A phenylalanine on a helix, with a leucine one turn away, marks the site considered here on the target, a bacterial Peptidase M15A C-terminal domain-containing protein. Facing it is an 87-residue minibinder. All structures are predictions, and each substitution's effect is inferred from the modelled interface rather than measured.

Target sequence: MGDLSKNFNRSEFACKGKNCCGHSAAIHPDLVDALQALRDHIGKPLSITSGFRCNRHNKAVGGAEQSFHTLGMAADVSCPAGVSPEELAVIAEEIPLFCEGGIGVYASWVHLDVRQSGKARWRS

Starting binder: GQQQQQAQDELAQALANAPTLEERLKYLIDFFEKQGETETANKFKEALKSPESYGKAGIVFSDLIKDPRTPEWMKELLKNVLAKFGP

Computed backbone of the complex, before any changes:
Amino acid sequence: MGDLSKNFNRSEFACKGKNCCGHSAAIHPDLVDALQALRDHIGKPLSITSGFRCNRHNKAVGGAEQSFHTLGMAADVSCPAGVSPEELAVIAEEIPLFCEGGIGVYASWVHLDVRQSGKARWRS
Amino acid sequence: GQQQQQAQDELAQALANAPTLEERLKYLIDFFEKQGETETANKFKEALKSPESYGKAGIVFSDLIKDPRTPEWMKELLKNVLAKFGP
Repeated sequence: MGDLSKNFNRSEFACKGKNCCGHSAAIHPDLVDALQALRDHIGKPLSITSGFRCNRHNKAVGGAEQSFHTLGMAADVSCPAGVSPEELAVIAEEIPLFCEGGIGVYASWVHLDVRQSGKARWRS
Repeated sequence: GQQQQQAQDELAQALANAPTLEERLKYLIDFFEKQGETETANKFKEALKSPESYGKAGIVFSDLIKDPRTPEWMKELLKNVLAKFGP
């Protein structure tokens, strides 16, 4: 049992910047709930390659000036063994918070967010 | 009334014209303090303490949007603020 949910610890969402916020993990509980539901649906561990980003780190990695990562509402998830980014995105559509949120498909990961500003879909 | 509508319109224009989240938070803080909603204003003040505290603002936006006591005009303004965000 993790400290945020069955399978997720706060440390997994911490900002990865080296000289910025000291690895703050100000993460939205809806994001954790949605990721836990996704993990339960897939039955395989999910790796969070980017969760919360403070403004300094977000700028350093070339993120949008106003990124849902800076609000703690987004995660970049690397795909579990045997699951492509396209397949992960299809499964994420079954999770209500991601279905109504943002899903972005990249070459080797998927961006997932729990935005309340309207559904968003993209590929990069 | 007419005073309440003017306050709503002024907030909407301020949020639409603000160039940063920081300025939007300051307008929201002022609005909620004038409404006597001190607890809500304080939550936004916590988010302003540093850039790494902006995750707290996301929680406050979400809580307000979900709360059935939040007027629909306010939920729409907050959704419009969130619509400026991306990946």

Substitutions are always in the binder. Each variant is compared with the parent sequence, the best design up to that point.

## Position 66

Should K66->L be avoided? Yes, predicted binding drops. K66, on binder helix 4, forms a salt bridge with target D30, whereas leucine only grazes target Q116. Other contacts shift in both directions, but the missing charge pair is the likeliest cause. The parent sequence stands.

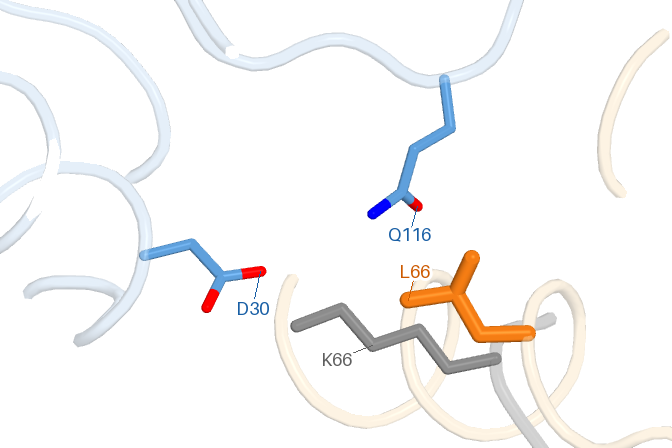
K66->L beside target D30 and Q116, with the old side chain gray, the new one orange and target residues blue. Dashes in these pictures mark polar contacts in a single prediction; some don't hold up in repeat predictions, and the text doesn't count them.

## Positions 24 and 85

Would you keep the variant with R24->L and F85->L, or drop it? Drop it; modelled binding suffers. On binder helix 2, leucine lies against target Q66 but cannot make arginine's hydrogen bond to it. In the binder's C-terminal tail, L85 meets the same target residues as F85 (Q66, S67, F68 and L71), though without a broad aromatic face. Either substitution could be responsible.

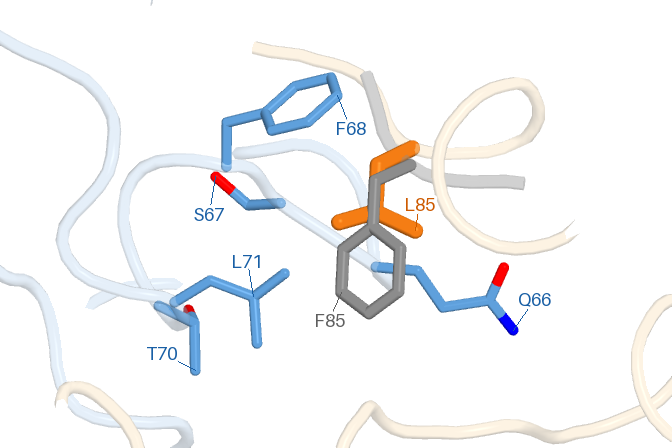
F85->L with target Q66, S67, F68, T70 and L71.

## Positions 52 and 54

Should E52->Y with Y54->F be considered a gain-of-binding variant? No, it is predicted to lose heavily, and is discarded. Both positions lie on binder helix 4. Y52 still rests on target C21, but F54, lacking tyrosine's hydroxyl, now only skims target N55. A backbone hydrogen bond between binder G55 and target T70 also disappears. This end of the helix may prefer its more polar residues, though the two effects cannot be separated.

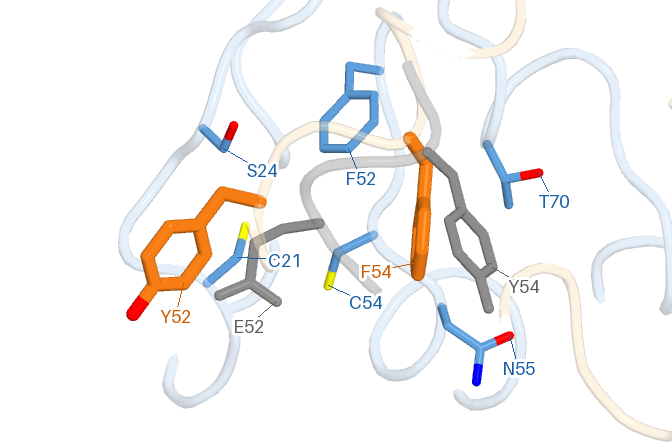
E52->Y and Y54->F with target C21, F52, N55 and T70.

## Position 82

For binding to the target, is L82->V an upgrade or a downgrade? A large predicted downgrade, so leucine stays. L82, on binder helix 5, sits against target F68. Valine retains that contact and adds target S117, so the contacts alone do not explain the result. Its shorter, beta-branched side chain may fit the ring less snugly or suit the helix less well.

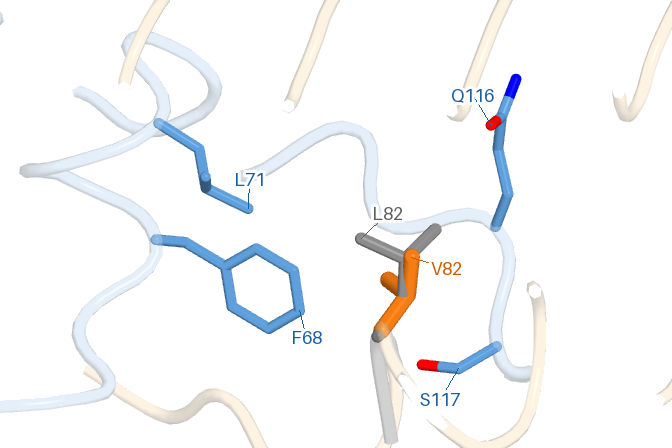
L82->V with target F68, L71, Q116 and S117.

## Positions 24 and 87

Should the pairing of R24->K and P87->Q be avoided? Yes, computed binding falls sharply. Lysine preserves the charge on binder helix 2 but loses the hydrogen bond to target Q66. At the binder's C-terminus, glutamine keeps proline's contacts with target S67 and W122 and even adds a hydrogen bond to target Y106. Losing arginine's reach, proline's rigidity or both may outweigh that addition.

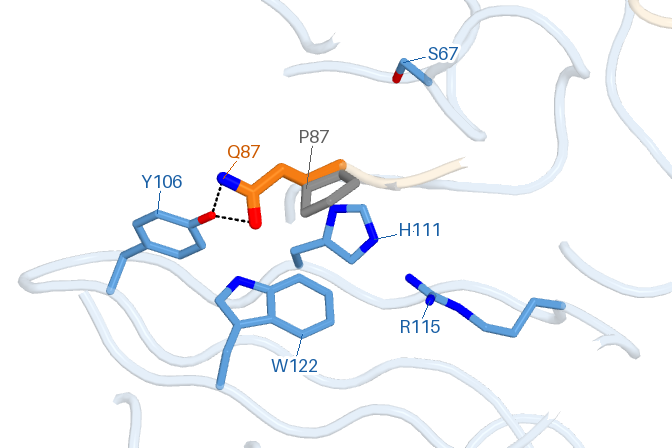
P87->Q with target S67, Y106 and W122.

## Positions 62 and 66

Would you keep or drop the variant carrying S62->T and K66->R? Keep it; predicted binding improves, and it becomes the parent sequence. On binder helix 4, threonine retains serine's hydrogen bond to target H28 and trades the one to target Q116 for packing. Arginine maintains the salt bridge with target D30. Elsewhere, binder L21 and R24 gain packing while Y54 and G55 lose contacts. Slightly larger side chains with similar polar chemistry may fit better, but neither can be credited alone.

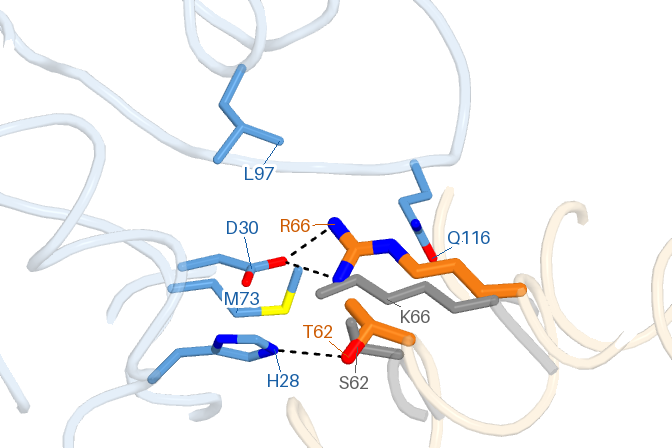
S62->T and K66->R with target H28, D30, M73 and Q116.

## Position 86

Does G86->L count as a gain-of-binding variant? No, the model predicts a large loss, and glycine remains. This tail residue makes backbone hydrogen bonds with target Q66 and F68. Leucine keeps both and adds packing against target A64, while binder I65 loses contact with target Q116. These changes hardly explain so large a drop; perhaps the tail needs a backbone shape that glycine adopts more easily.

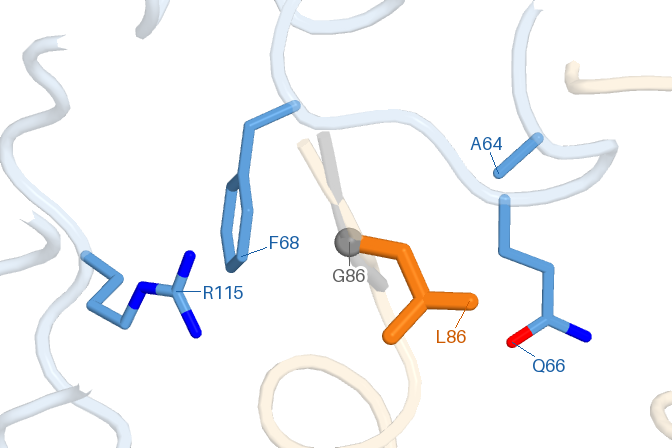
G86->L with target A64, Q66, F68 and R115.

## Position 58

Is G58->L an upgrade or a downgrade? A steep downgrade in modelled binding, so it is set aside. G58, on binder helix 4, lightly brushes target H28, L71 and M73. Leucine presses on target L71, but binder L21 and R24 lose their packing against target L71 and Q66, respectively. The added bulk plausibly props the binder away from the surface.

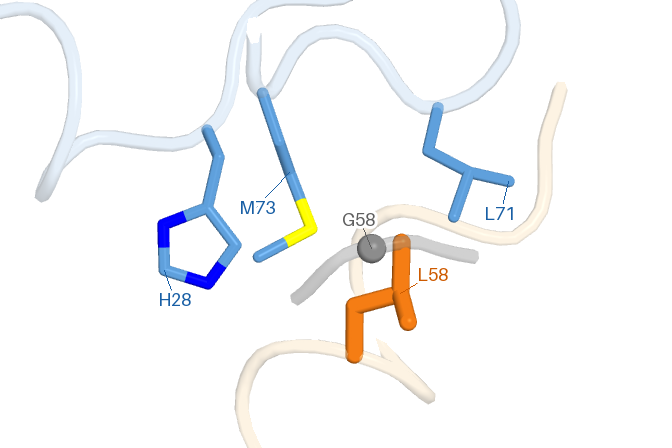
G58->L with target H28, L71 and M73.

## Position 87

Should P87->S be avoided? Yes, binding is expected to weaken. The binder's terminal proline lies against target H111 and W122 in the parent sequence. Serine keeps the W122 contact and the backbone hydrogen bond to target S67, but loses H111. Proline's rigid, nonpolar ring probably suits these aromatic neighbours better than a small polar side chain does.

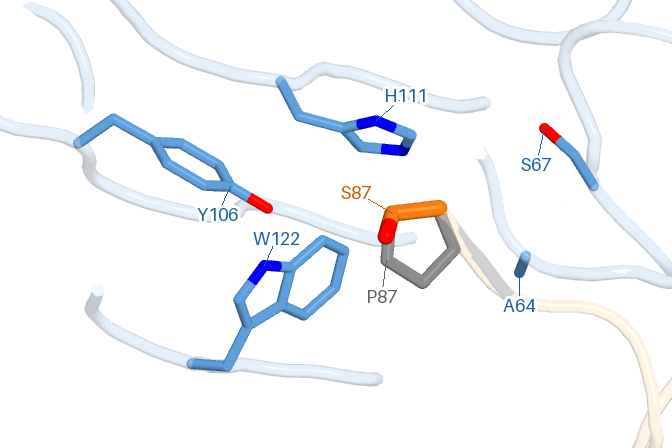
P87->S with target S67, H111 and W122.

## Positions 61 and 87

Would you keep F61->W with P87->I, or drop the pair? Drop it; predicted binding suffers badly. In the parent sequence, F61 on binder helix 4 only just reaches target L71 and Q116, while binder P87 engages target S67, H111 and W122. The variant cannot be placed reliably on the target, so there are no new contacts to interpret and no way to apportion blame.

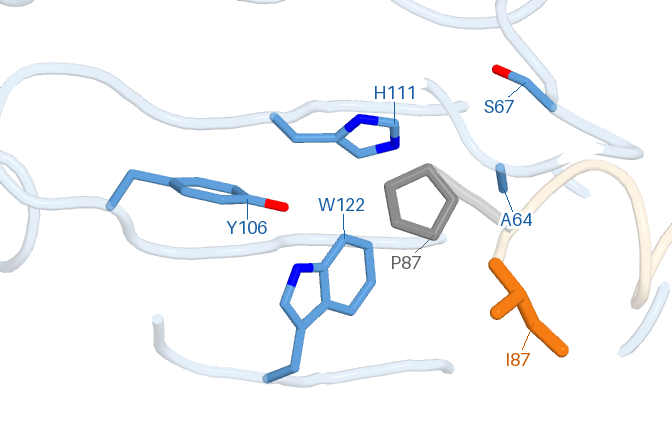
P87->I, with the variant laid onto the parent sequence's pose, near target S67, H111 and W122.

## Position 55

Should G55->V be considered a gain-of-binding variant? Yes, it gains binding in the prediction and becomes the parent sequence. Glycine at this point on binder helix 4 makes only glancing contact. Valine nestles against target A26, I27, F52 and L71, apparently filling a vacant hydrophobic patch. Nearby, binder E52 reaches target A26 and binder Y54 hydrogen-bonds to target N55, although binder L21 lets go of target L71.

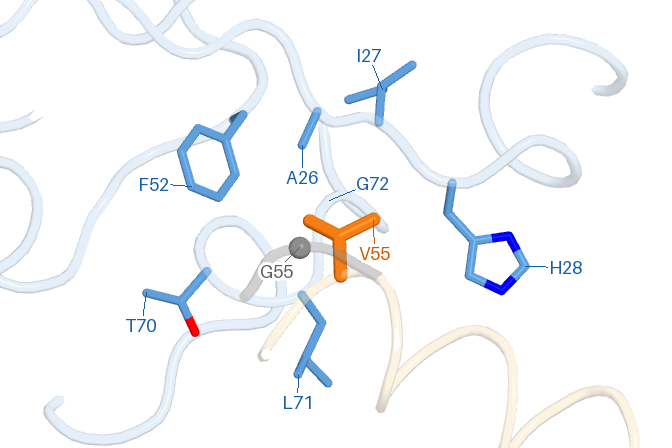
G55->V with target A26, I27, F52 and L71.

## Positions 55 and 62

For binding to the target, is V55->Y with T62->Y an upgrade or a downgrade? A computed downgrade, so neither helix 4 substitution is retained. Y55 touches target A26 and I27 and hydrogen-bonds to the I27 backbone, but gives up target F52 and L71. Y62 moves its hydrogen bond from target H28 to D30, and binder R66 loses its salt bridge there, turning to target Q116. Either tyrosine may displace better interactions than it brings.

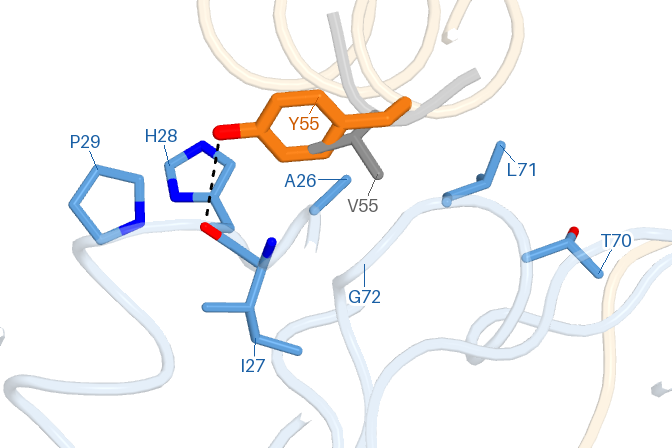
V55->Y with target A26, I27, H28 and L71.

## Alanine at 55

Is V55->A a substitution to avoid? Yes, modelled binding declines. Of valine's target partners, alanine reaches only A26, leaving I27, F52 and L71. Further along helix 4, binder T62 loses contact with target M73. Alanine generally favors helices, but its methyl group seems too small to cover this patch.

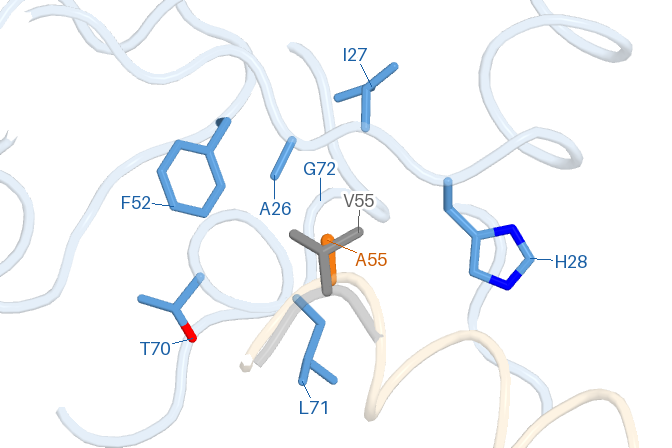
V55->A with target A26, I27, F52 and L71.

## Positions 58 and 85

Would you keep the variant combining G58->A and F85->L, or drop it? Drop it; binding is predicted to suffer. On binder helix 4, alanine gains packing against target L71 and M73, but binder Y54 and T62 lose theirs against target T70 and M73, respectively. In the tail, L85 again keeps phenylalanine's partners. Crowding at 58 and loss of the ring at 85 are both plausible causes.

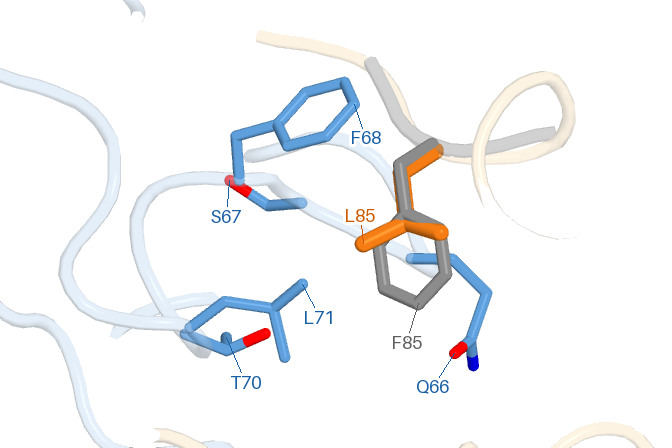
F85->L beside target Q66, S67, F68, T70 and L71.

## Phenylalanine at 55

Is V55->F a gain-of-binding variant? No, it loses binding in the model, and valine stays on helix 4. Like tyrosine, phenylalanine contacts target A26 and I27 but misses F52 and L71. Binder P87 also loses a backbone hydrogen bond with target A64. Hydrophobicity alone appears insufficient, since a long, flat ring does not sit where the compact branched side chain does.

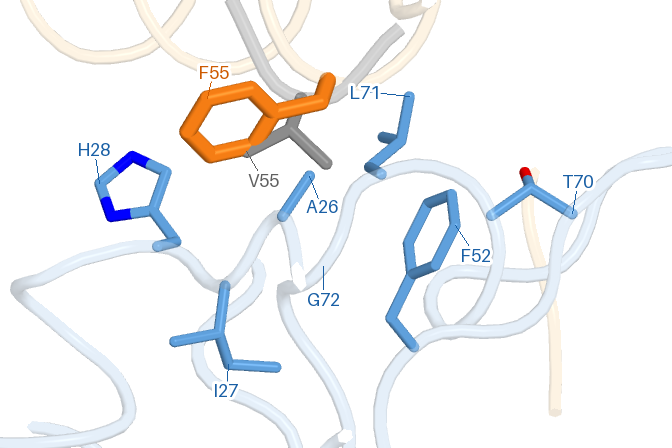
V55->F with target A26, I27, F52 and L71.

## Positions 19 and 37

Is P19->K with E37->D an upgrade or a downgrade? A predicted upgrade, and both are carried forward. Both lie in binder loops. Position 19 goes from grazing target E65 to grazing Q66, and position 37 has no consistent target contact before or after. Elsewhere, binder E52 exchanges target A26 for S24 and F52, binder T62 gains a hydrogen bond to target Q116, and binder Y54 loses one to target N55. Direct contacts do not explain the gain, which may reflect a subtle repositioning.

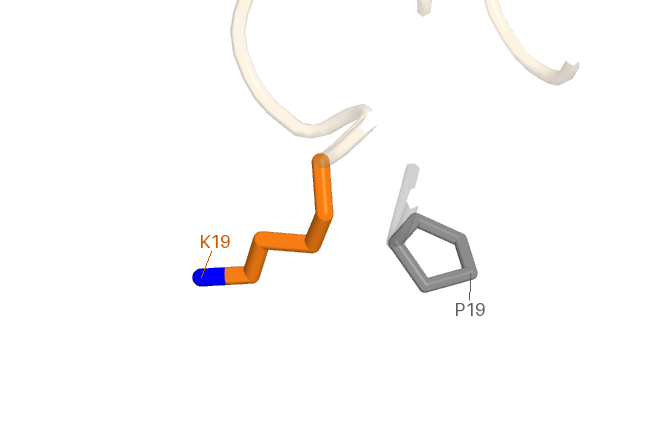
P19->K, with the old binder laid onto the new pose and no target residue close enough to draw.

## What the target wants

The best design carries P19->K, E37->D, G55->V, S62->T and K66->R, and its predicted binding is far better than that of the starting binder, with a confidently modelled interface.

Final binder: GQQQQQAQDELAQALANAKTLEERLKYLIDFFEKQGDTETANKFKEALKSPESYVKAGIVFTDLIRDPRTPEWMKELLKNVLAKFGP

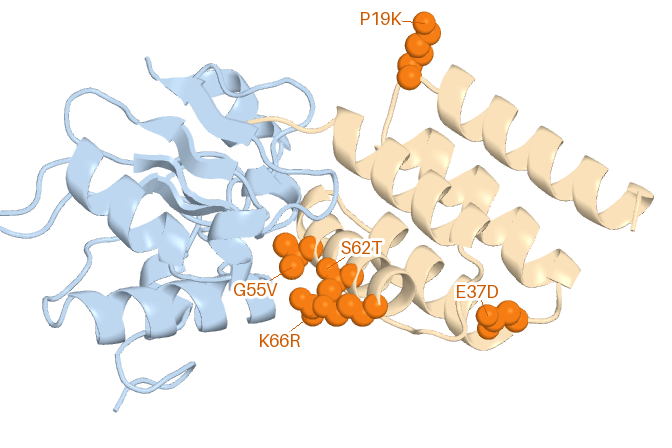
The final complex, with the target pale blue, the binder pale orange and side chains that differ from the start as orange spheres.

The predictions favor a binder that holds two areas of the target. Along binder helix 4, they favor a compact, branched hydrophobic residue at 55, where valine covers target A26, I27, F52 and L71 and outperforms glycine, alanine and phenylalanine. Binder G58 lets the backbone approach target H28, while binder I59 covers target H28 and P29 and binder I65 meets target Q116. A small hydroxyl-bearing residue at 62 suits target H28, and a positive charge at 66 pairs with target D30, with threonine and arginine the best combination tried.

On helix 5 and the tail, the predictions favor the original residues: L82 and F85 against target F68, G86 for backbone pairing with target Q66 and F68, and P87 against target W122.

They disfavor bulk at binder positions 58 and 86, aromatic rings at 55, valine at 82, serine at 87 and loss of the charge at 66. Binder R24, E52, Y54, F61 and F85 are also worth retaining, though that evidence comes only from paired substitutions. An added contact is no guarantee of better predicted binding, as several variants make new ones and still fare worse.